# Swapping side chains in a minibinder for a bacterial NIPSNAP protein

The target, a bacterial NIPSNAP domain-containing protein: MSIVELRQYTLRPGARETLIGLFEREFVVGQHAVGITVGGRFRDLDDPDRFVWLRAFPDMAHRRRALEAFYTGPVWRKYRDAANATMVDSDDVLLLRGPCFDAEPGTREVVATICRPSDAAAFDAYAARHLRSGHALHRTEHAANDYPLLPVRTGQDVRVWFGPAEPPPWPIQRLRLEPVTT

The starting binder, a 72-residue miniprotein: VLVLRPSRPDELAQRQLERRGFRLDDRDRFVHPDVDEDLEDGEHVLVTPQGVFLVRARRRDGELDVDLDYPI

Backbone model:
């Protein structure tokens, strides 16, 4: 189990592929170099201006150090203006505890489910019946955000998983995602 | 009261400043009523009650121009 960010960017119209190109060339390797594990990167199939991706850290303290290293480092400084030029909103971030998810090679679509259960014990019963290890189940990390230059959503207690499952009885958001392939 | 002008006053800048408690005063000026910090030229970690961001400040003609770094 690790600390995971599920990040959803809103890009300017027509700019998503520009951001993806930059991200795949420079930001994946740049993040790996400072100890960040970059997970799946996805296009939202229902919104052409949304890009969804994950990154993982061993714990909150490593997250703070790695984020500081990347965002004060040479890759971010070189490309920040190009990245920001594509961006409308980058603050839709869920801070989670779970595995660093990426789709299997050759996957054309994966569905991410974000669920707000009203009862943690009832959710655990639902998950035991309907979710398997391949769903990569995540839950909200409630620790305070110790890297405040990157906001995270607060005040929510969510569960996130990937792949199909019986619809839960609580409100959900579904993301239909196409993996970014190089 | 802190008043600043982002060097690129686009939708991203407006959204990020508003999330940190600034309000648009006119086309390119943003005001935070509760921050009493005066910024010298150079790089600063700007802290507001609503959030934090990195700025590079330059004073020109009595105005505080800033370049905002938006980590993503």
């Amino acid at each position: 189990m690790s600390i995971v960010e599920l990040r959803q960017y809103t890009l300017r119209p027509g700019a998503r592929e520009t951001l993806i190109g930059l991200f795949e060339r420079e930001f994946v390797v740049g993040q790996h170099a400072v100890g960040i594990t970059v997970g799946g990167r996805f296009r939202d199939l229902d919104d052409p201006d949304r890009f969804v991706w994950l990154r993982a850290f061993p714990d909150m303290a490593h997250r703070r150090r790695a984020l500081e290293a990347f965002y004060t480092g040479p890759v971010w400084r070189k490309y920040r203006d190009a990245a920001n030029a594509t961006m409308v909103d980058s603050d839709d971030v869920l801070l989670l505890r779970g595995p660093c998810f990426d789709a299997e090679p050759g996957t054309r679509e994966v569905v991410a489910t974000i669920c707000r259960p009203s009862d943690a014990a009832a959710f655990d019963a639902y998950a035991a019946r309907h979710l398997r290890s391949g769903h990569a189940l995540h839950r909200t990390e409630h620790a305070a955000n110790d890297y405040p230059l990157l906001p995270v959503r607060t005040g929510q207690d969510v569960r996130v998983w990937f792949g199909p499952a019986e619809p839960p009885p609580w409100p959900i958001q579904r993301l239909r995602l196409e993996p970014v392939t190089t | 009261v802190l008043v600043l002008r982002p060097s690129r006053p686009d939708e991203l800048a407006q959204r990020q400043l508003e999330r940190r408690g600034f309000r648009l005063d006119d086309r390119d000026r943003f005001v935070h009523p509760d921050v009493d910090e005066d910024l010298e030229d150079g790089e600063h970690v700007l802290v507001t009650p609503q959030g934090v961001f990195l700025v590079r400040a330059r004073r020109r003609d009595g105005e505080l121009d800033v370049d905002l770094d938006y980590p993503i």

The site on the target combines strand residues such as Tyr9, a helical stretch from Tyr71 to Asn84, and loops carrying Arg12, Met87 to Asp91, and Tyr147 to Pro151. At the outset, the binder meets it mainly through its first helix, its fourth strand and its C-terminal tail.

All structures and changes in binding described here are predictions, and none has been measured. Each step makes one or two swaps in the template, the best binder so far, and is compared with it.

## Leucine 12 to phenylalanine, leucine 54 to arginine

Q: What follows from leucine 12 to phenylalanine in the first helix, with leucine 54 to arginine in the fourth strand?

A: The modelled interaction gets stronger, and this becomes the template. Leu12 rested on the target's Val88, while the larger ring also covers Thr10, Arg12 and Pro13. Arg54 trades packing against the target's Leu149 for a hydrogen bond to its backbone, though it sits near the like-charged Arg80. Either swap could account for the gain.

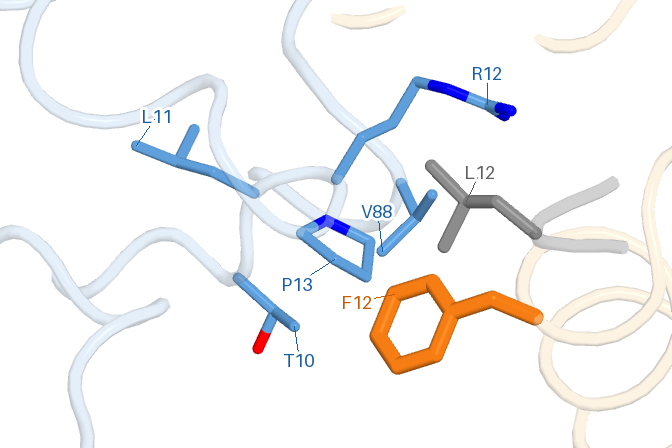
Leucine 12 to phenylalanine, old side chain gray and new orange, with the target's Thr10, Arg12, Pro13 and Val88 in blue. Throughout, dashed lines are the polar contacts of just the one model drawn; only those that persist from model to model count as bonds in the text.

## Arginine 20 to alanine, arginine 54 to serine

Q: How do arginine 20 to alanine, in the first helix, and arginine 54 to serine fare?

A: The pair is predicted to be damaging and is dropped. Alanine cannot keep Arg20's salt bridge to the target's Asp89 or its hydrogen bond to the Val88 backbone. The binder shifts, and Ser54 lies against the target's Arg77, without the bond to Leu149.

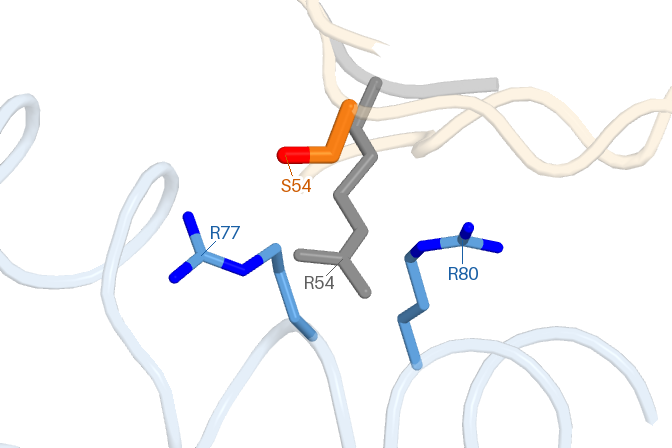
Arginine 54 to serine, with the target's Arg77 and Arg80.

## Arginine 54 to leucine, isoleucine 72 to threonine

Q: What about arginine 54 to leucine, with isoleucine 72 to threonine at the tail's tip?

A: The modelled interaction gets weaker, so the template stays. Leu54 again rests on the target's Leu149. Ile72 nestled among the target's Tyr9, Phe27, Phe70, Tyr71 and Trp76, whereas threonine hydrogen-bonds to Asn84 and lies against Met87 and Ser90. The lost aromatic packing may matter, but the pose and position 54 change too.

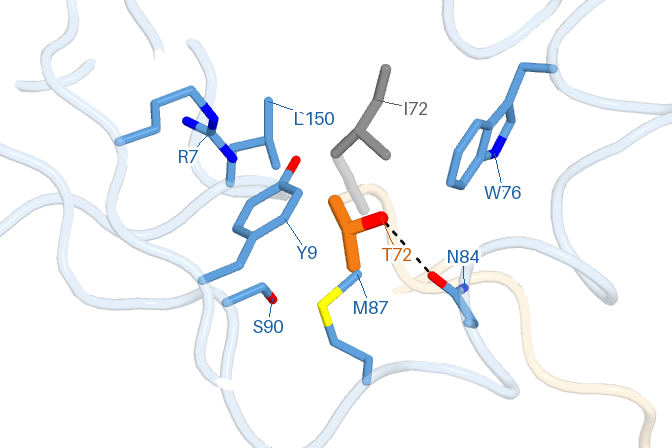
Isoleucine 72 to threonine, with the target's Tyr9, Trp76, Asn84 and Met87.

## Alanine 13 to tyrosine, valine 45 to tryptophan

Q: What comes of alanine 13 to tyrosine in the first helix and valine 45 to tryptophan in the third strand?

A: They are predicted to be damaging and are discarded. Position 13 only grazes the target either way. Trp45 keeps valine's contact with the target's Pro151 and hydrogen-bonds to the Pro148 backbone, but leaves Leu149. The binder's Val52 also loses Pro151, so the large ring may crowd this patch.

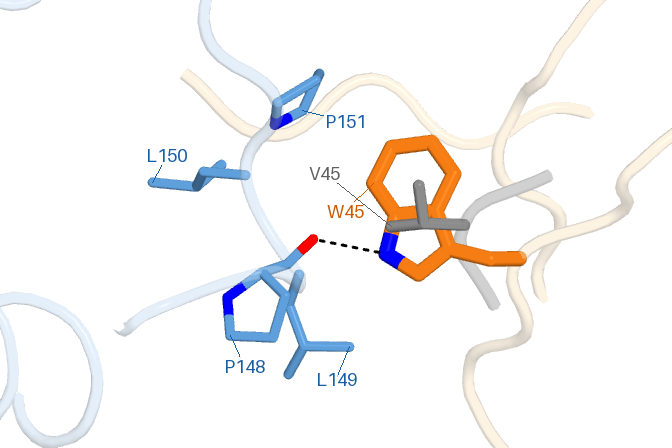
Valine 45 to tryptophan, with the target's Pro148 to Pro151.

## Phenylalanine 12 to tryptophan, phenylalanine 53 to histidine

Q: How does the binder take phenylalanine 12 to tryptophan, with phenylalanine 53 to histidine in the fourth strand?

A: The modelled interaction gets much weaker, and the template stands. No reliable placement of the binder emerges, so its new contacts are unknown. Tryptophan might not fit Phe12's spot by the target's Val88. Alternatively, Phe53, which only brushed the target's Asp91, might support the binder's fold.

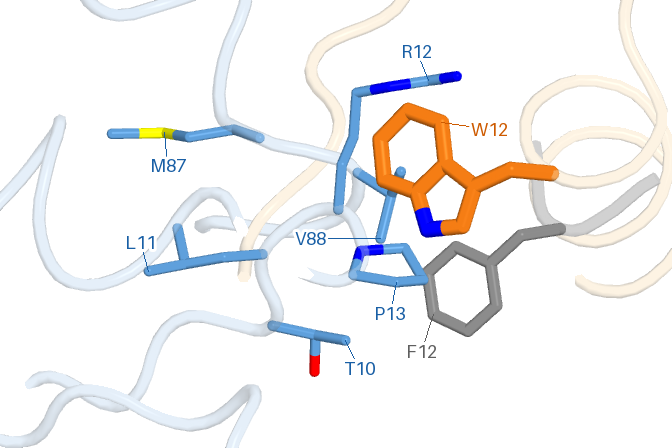
Phenylalanine 12 to tryptophan, overlaid on the earlier pose, with the target's Arg12, Pro13 and Val88.

## Valine 35 to threonine, proline 71 to leucine

Q: What happens with valine 35 to threonine in a loop and proline 71 to leucine in the tail?

A: Both together are predicted to be tolerated, with no clear gain, and the template is unchanged. Position 35 has no lasting target contact. Leu71 keeps proline's contacts with the target's Tyr71, Leu150 and Ser90 and adds Trp76, evidently to little effect.

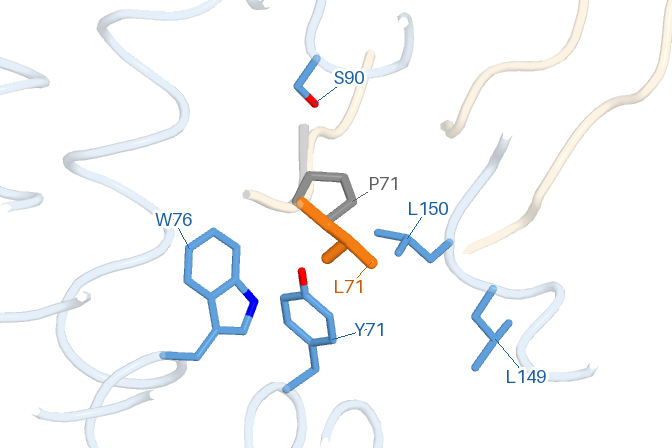
Proline 71 to leucine, with the target's Tyr71, Trp76 and Leu150.

## Aspartate 10 to alanine, arginine 19 to glutamine

Q: And aspartate 10 to alanine, just before the first helix, with arginine 19 to glutamine within it?

A: The modelled interaction stays about level, and neither is kept. Asp10's salt bridge to the target's Arg12 disappears, while position 19 is marginal before and after. As the pose shifts, the binder's Arg15 pairs with the target's Asp89, perhaps compensating.

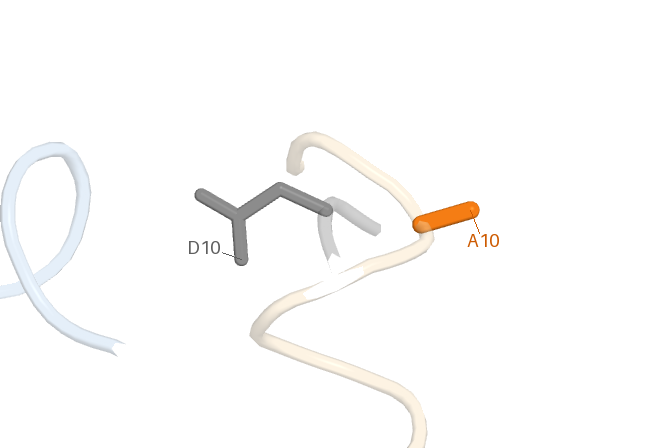
Aspartate 10 to alanine, with no target residue near enough to draw.

## Arginine 56 to leucine, isoleucine 72 to asparagine

Q: What is the effect of arginine 56 to leucine in the fourth strand, with isoleucine 72 to asparagine?

A: The combination is predicted to be tolerated but does not replace the template. Leu56 gives up a salt bridge to the target's Asp81, but also escapes the like-charged Arg80. In a shifted pose, Asn72 still lies against the target's Tyr9 and Trp76 and hydrogen-bonds to Asn84. A polar residue can apparently serve here.

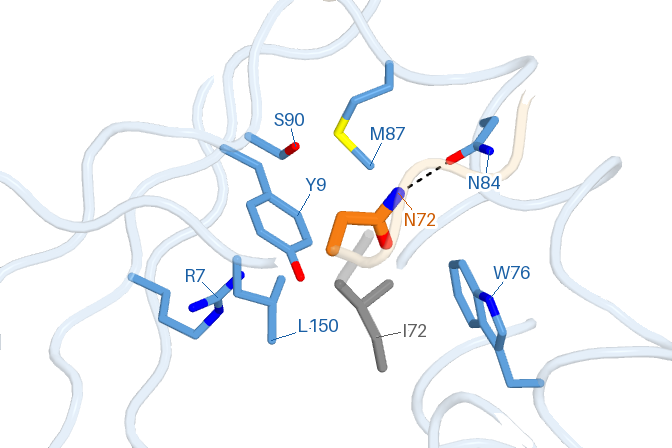
Isoleucine 72 to asparagine, with the target's Tyr9, Trp76 and Asn84.

## Aspartate 25 to glutamate, proline 71 to phenylalanine

Q: Where do aspartate 25 to glutamate, in a loop, and proline 71 to phenylalanine lead?

A: They are predicted to be advantageous, and both enter the template. Position 25 has no regular partner on the target. Phe71 loses proline's backbone bond to the target's Ser90, but adds Trp76 and Leu149 to Tyr71 and Leu150. A broad ring plausibly suits this hydrophobic cluster, though the swap is not tested alone.

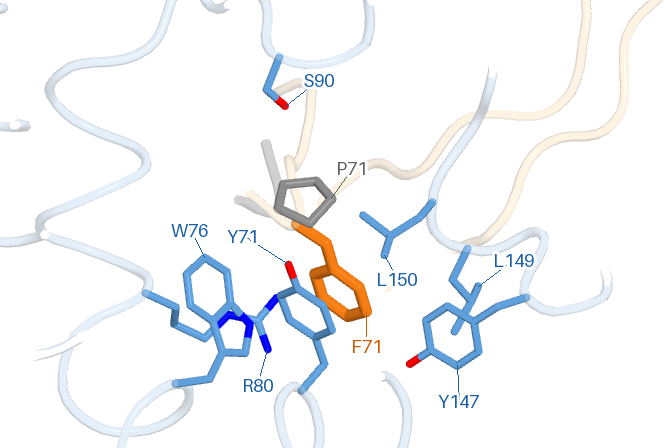
Proline 71 to phenylalanine, with the target's Tyr71, Trp76, Leu149 and Leu150.

## Leucine 64 to isoleucine

Q: What does leucine 64 to isoleucine do in the fifth strand?

A: The modelled interaction gets far weaker, and leucine stays. Neither residue holds a contact with the target, so there is no direct explanation. Elsewhere, the binder's Arg58 loses its salt bridge to the target's Asp81. Branching closer to the backbone might disturb the binder's own packing.

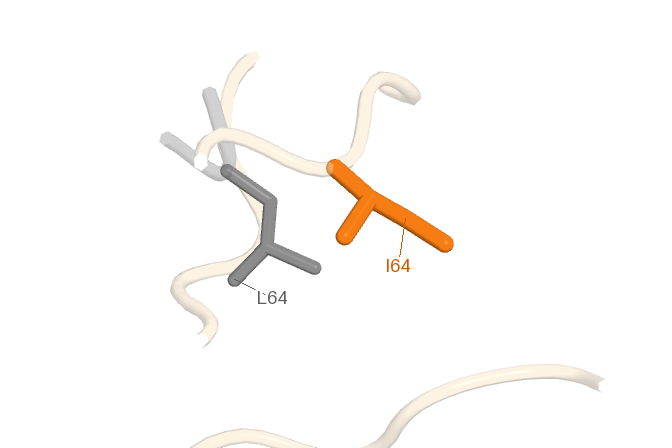
Leucine 64 to isoleucine, with no target residue within drawing range.

## Arginine 8 to methionine, phenylalanine 71 to isoleucine

Q: How about arginine 8 to methionine, in the loop before the first helix, with phenylalanine 71 to isoleucine?

A: This is predicted to be damaging and is set aside. Met8 avoids charge repulsion with the target's Arg12, but loses packing there and a hydrogen bond to the Ala85 backbone. Ile71 keeps the target's Tyr71, Leu149 and Leu150 but misses Trp76. Either loss could contribute.

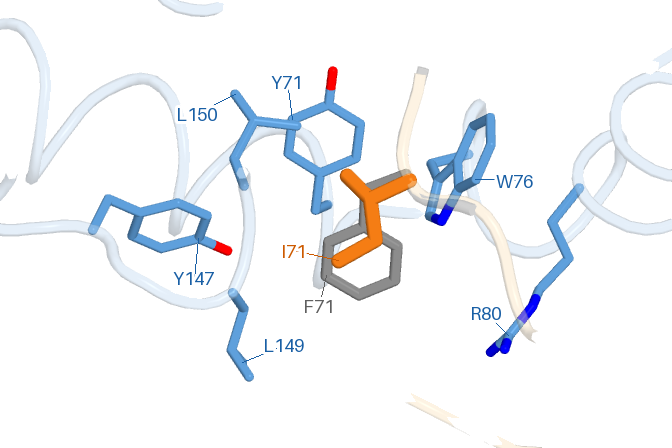
Phenylalanine 71 to isoleucine, with the target's Tyr71, Trp76, Leu149 and Leu150.

## Glutamine 16 to leucine, arginine 20 to tyrosine

Q: What results from glutamine 16 to leucine and arginine 20 to tyrosine, both in the first helix?

A: The modelled interaction gets much weaker, so neither carries forward. Leu16 loses glutamine's contacts with the target's Val88 and Asp89. Tyr20 merely skims the target's Pro151, where arginine formed salt bridges with Asp89 and Asp91. Removing a positive charge beside these acids is a plausible cause.

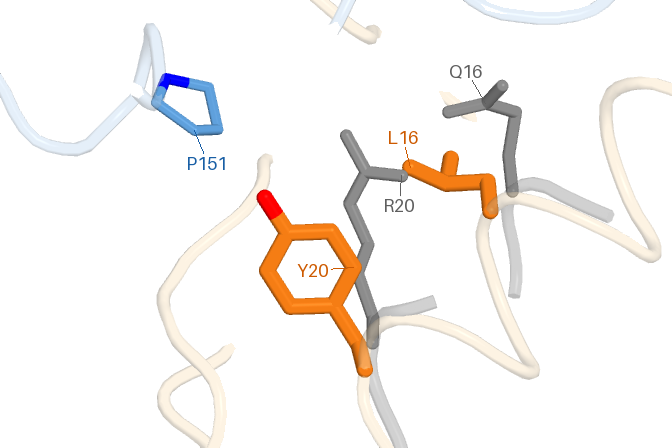
Arginine 20 to tyrosine and glutamine 16 to leucine, with the target's Pro151.

## Arginine 58 to tyrosine, isoleucine 72 to valine

Q: How do arginine 58 to tyrosine, in the fourth strand, and isoleucine 72 to valine turn out?

A: They are predicted to be severely damaging, and the template holds. Tyr58 has no lasting contact to replace the salt bridge with the target's Asp81. The shorter Val72 keeps the target's Tyr9, Trp76 and Met87 but no longer reaches Phe27, Ala83 or Ser90, suggesting an underfilled pocket. The two effects cannot be separated.

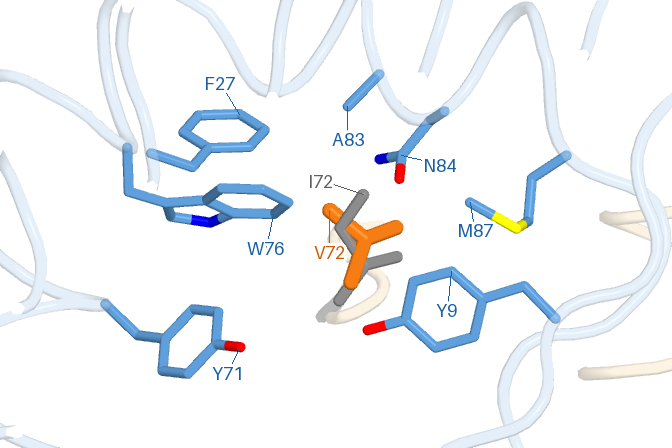
Isoleucine 72 to valine, with the target's Tyr9, Phe27, Trp76 and Ala83.

## Glutamine 16 to phenylalanine

Q: What does glutamine 16 to phenylalanine do alone?

A: The modelled interaction gets stronger, making this the template. Phe16 gives up glutamine's hold on the target's Val88 and Asp89 and finds no steady partner. Yet the pose shifts: the binder's Glu11 and Arg15 settle on Val88, Phe12 reaches the target's Met87, and Arg8 leaves the target's like-charged Arg12. The benefit seems indirect, perhaps through how the helix sits.

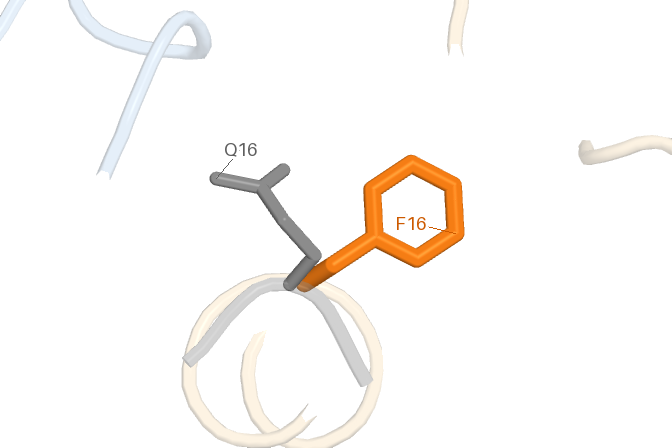
Glutamine 16 to phenylalanine, with no target residue close enough to show.

## Arginine 19 to tyrosine, arginine 54 to isoleucine

Q: What follows from arginine 19 to tyrosine with arginine 54 to isoleucine?

A: The pair is predicted to be tolerated, leaving the template as it is. Tyr19 loses salt bridges to the target's Asp89 and Asp91 but lies against Asp91 and Pro151, which may offset the loss. Ile54 touches the target's Leu149 as arginine did, so charge seems dispensable at 54.

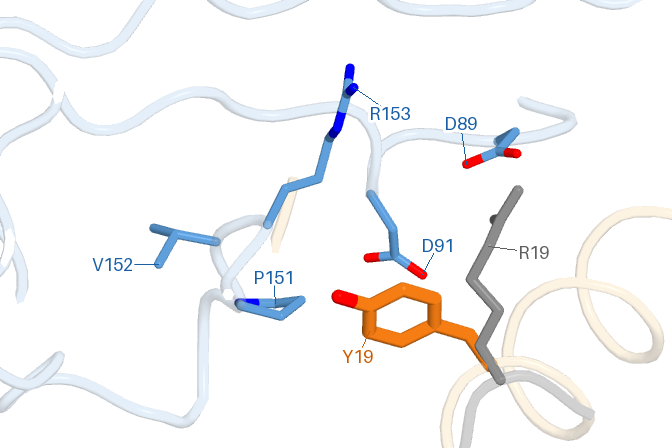
Arginine 19 to tyrosine, with the target's Asp89, Asp91 and Pro151.

## Phenylalanine 12 to tyrosine, phenylalanine 53 to serine

Q: What about phenylalanine 12 to tyrosine with phenylalanine 53 to serine?

A: The modelled interaction gets far weaker, and both phenylalanines stay. Tyr12 keeps the target's Val88 and meets Arg12, but leaves Asn84, Met87 and Asp89. Position 53 hardly touches the target either way. The added hydroxyl may displace the ring, or serine may loosen the binder's fold.

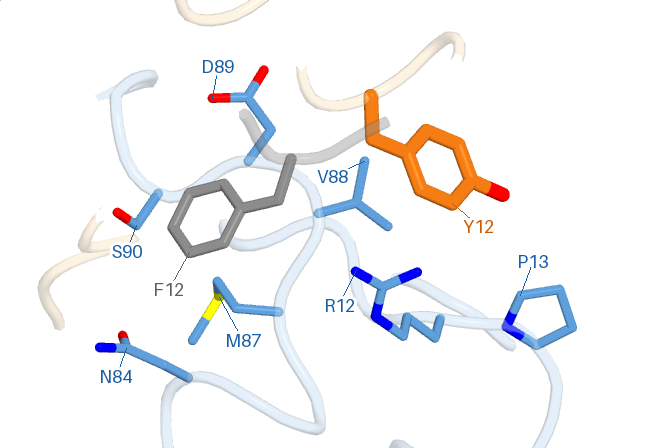
Phenylalanine 12 to tyrosine, with the target's Arg12, Asn84, Met87 and Val88.

## Glutamate 11 to tryptophan

Q: How does glutamate 11 to tryptophan fare in the first helix?

A: It is predicted to be highly damaging and is not adopted. Both side chains lie against the target's Val88, but the binder's Arg15 now loses that contact. Bulk or lost charge may unsettle the helix, though the contacts hardly explain so large a drop.

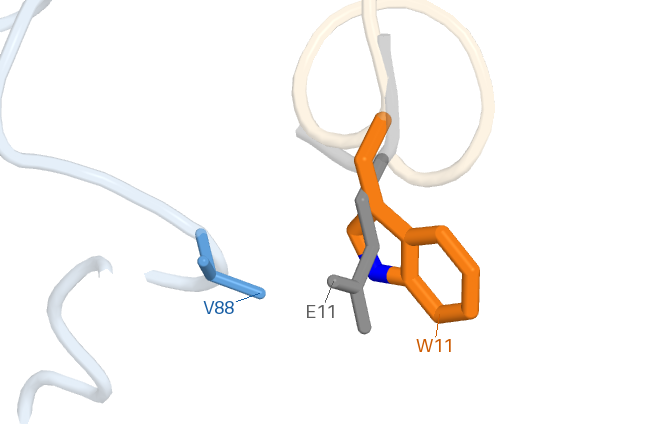
Glutamate 11 to tryptophan, with the target's Val88.

## Tyrosine 70 to leucine, isoleucine 72 to histidine

Q: What comes of tyrosine 70 to leucine and isoleucine 72 to histidine, both in the tail?

A: The modelled interaction gets much weaker, and the template is retained. Leu70 replaces ring packing on the target's Asn84 with a backbone hydrogen bond. His72 keeps isoleucine's packing partners and adds hydrogen bonds to the target's Tyr9 and Asn84, while the binder's Phe71 trades the target's Tyr147 for Trp76. Burying a polar ring may be costly, or Tyr70 may be missed.

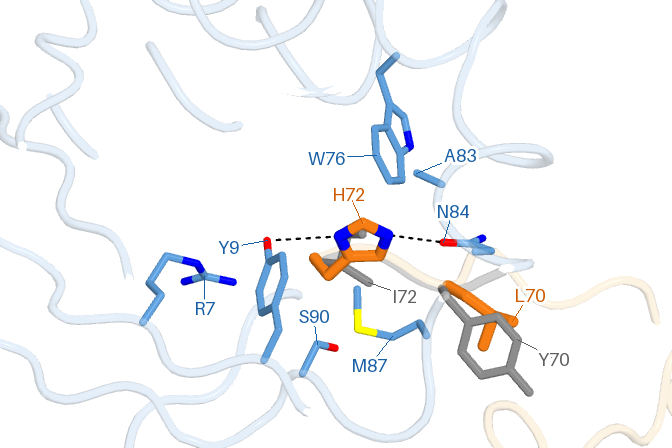
Isoleucine 72 to histidine and tyrosine 70 to leucine, with the target's Tyr9, Trp76 and Asn84.

## The resulting design

The best binder overall: VLVLRPSRPDEFAQRFLERRGFRLEDRDRFVHPDVDEDLEDGEHVLVTPQGVFRVRARRRDGELDVDLDYFI

It carries leucine 12 to phenylalanine, glutamine 16 to phenylalanine, aspartate 25 to glutamate, leucine 54 to arginine and proline 71 to phenylalanine. Its modelled interaction is far stronger than the starting binder's, and its interface is predicted with confidence.

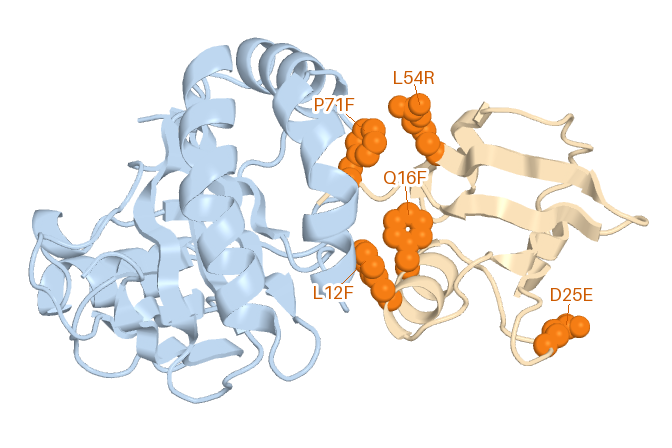
The final complex, target pale blue and binder pale orange, with side chains that differ from the start as orange spheres.

## What this target wants

The predictions favor a hydrophobic tail. The binder's Tyr70 rests on the target's Asn84, Phe71 spans the target's Tyr71, Tyr147, Leu149 and Leu150, and Ile72 fills the pocket lined by Tyr9, Trp76, Ala83 and Met87. At position 72, asparagine is tolerated, while designs with threonine, valine or histidine fall back, each alongside another swap.

In the first helix, the predictions favor Phe12 against the target's Met87 and Val88, and arginines at 15, 19 and 20 facing the target's Asp89 and Asp91. Both designs lacking Arg20 do worse, whereas Arg19 looks replaceable. Phe16 helps without steady contact. Position 54, beside the target's Leu149, appears to accept either arginine or an aliphatic side chain.

They disfavor tryptophan at 11, isoleucine at 64 and, less certainly, tryptophan at 45, losing Arg58, or replacing Phe12 and Phe53 together. Extra hydrogen bonds do not guarantee a predicted gain, and residues that scarcely meet the target can still matter greatly.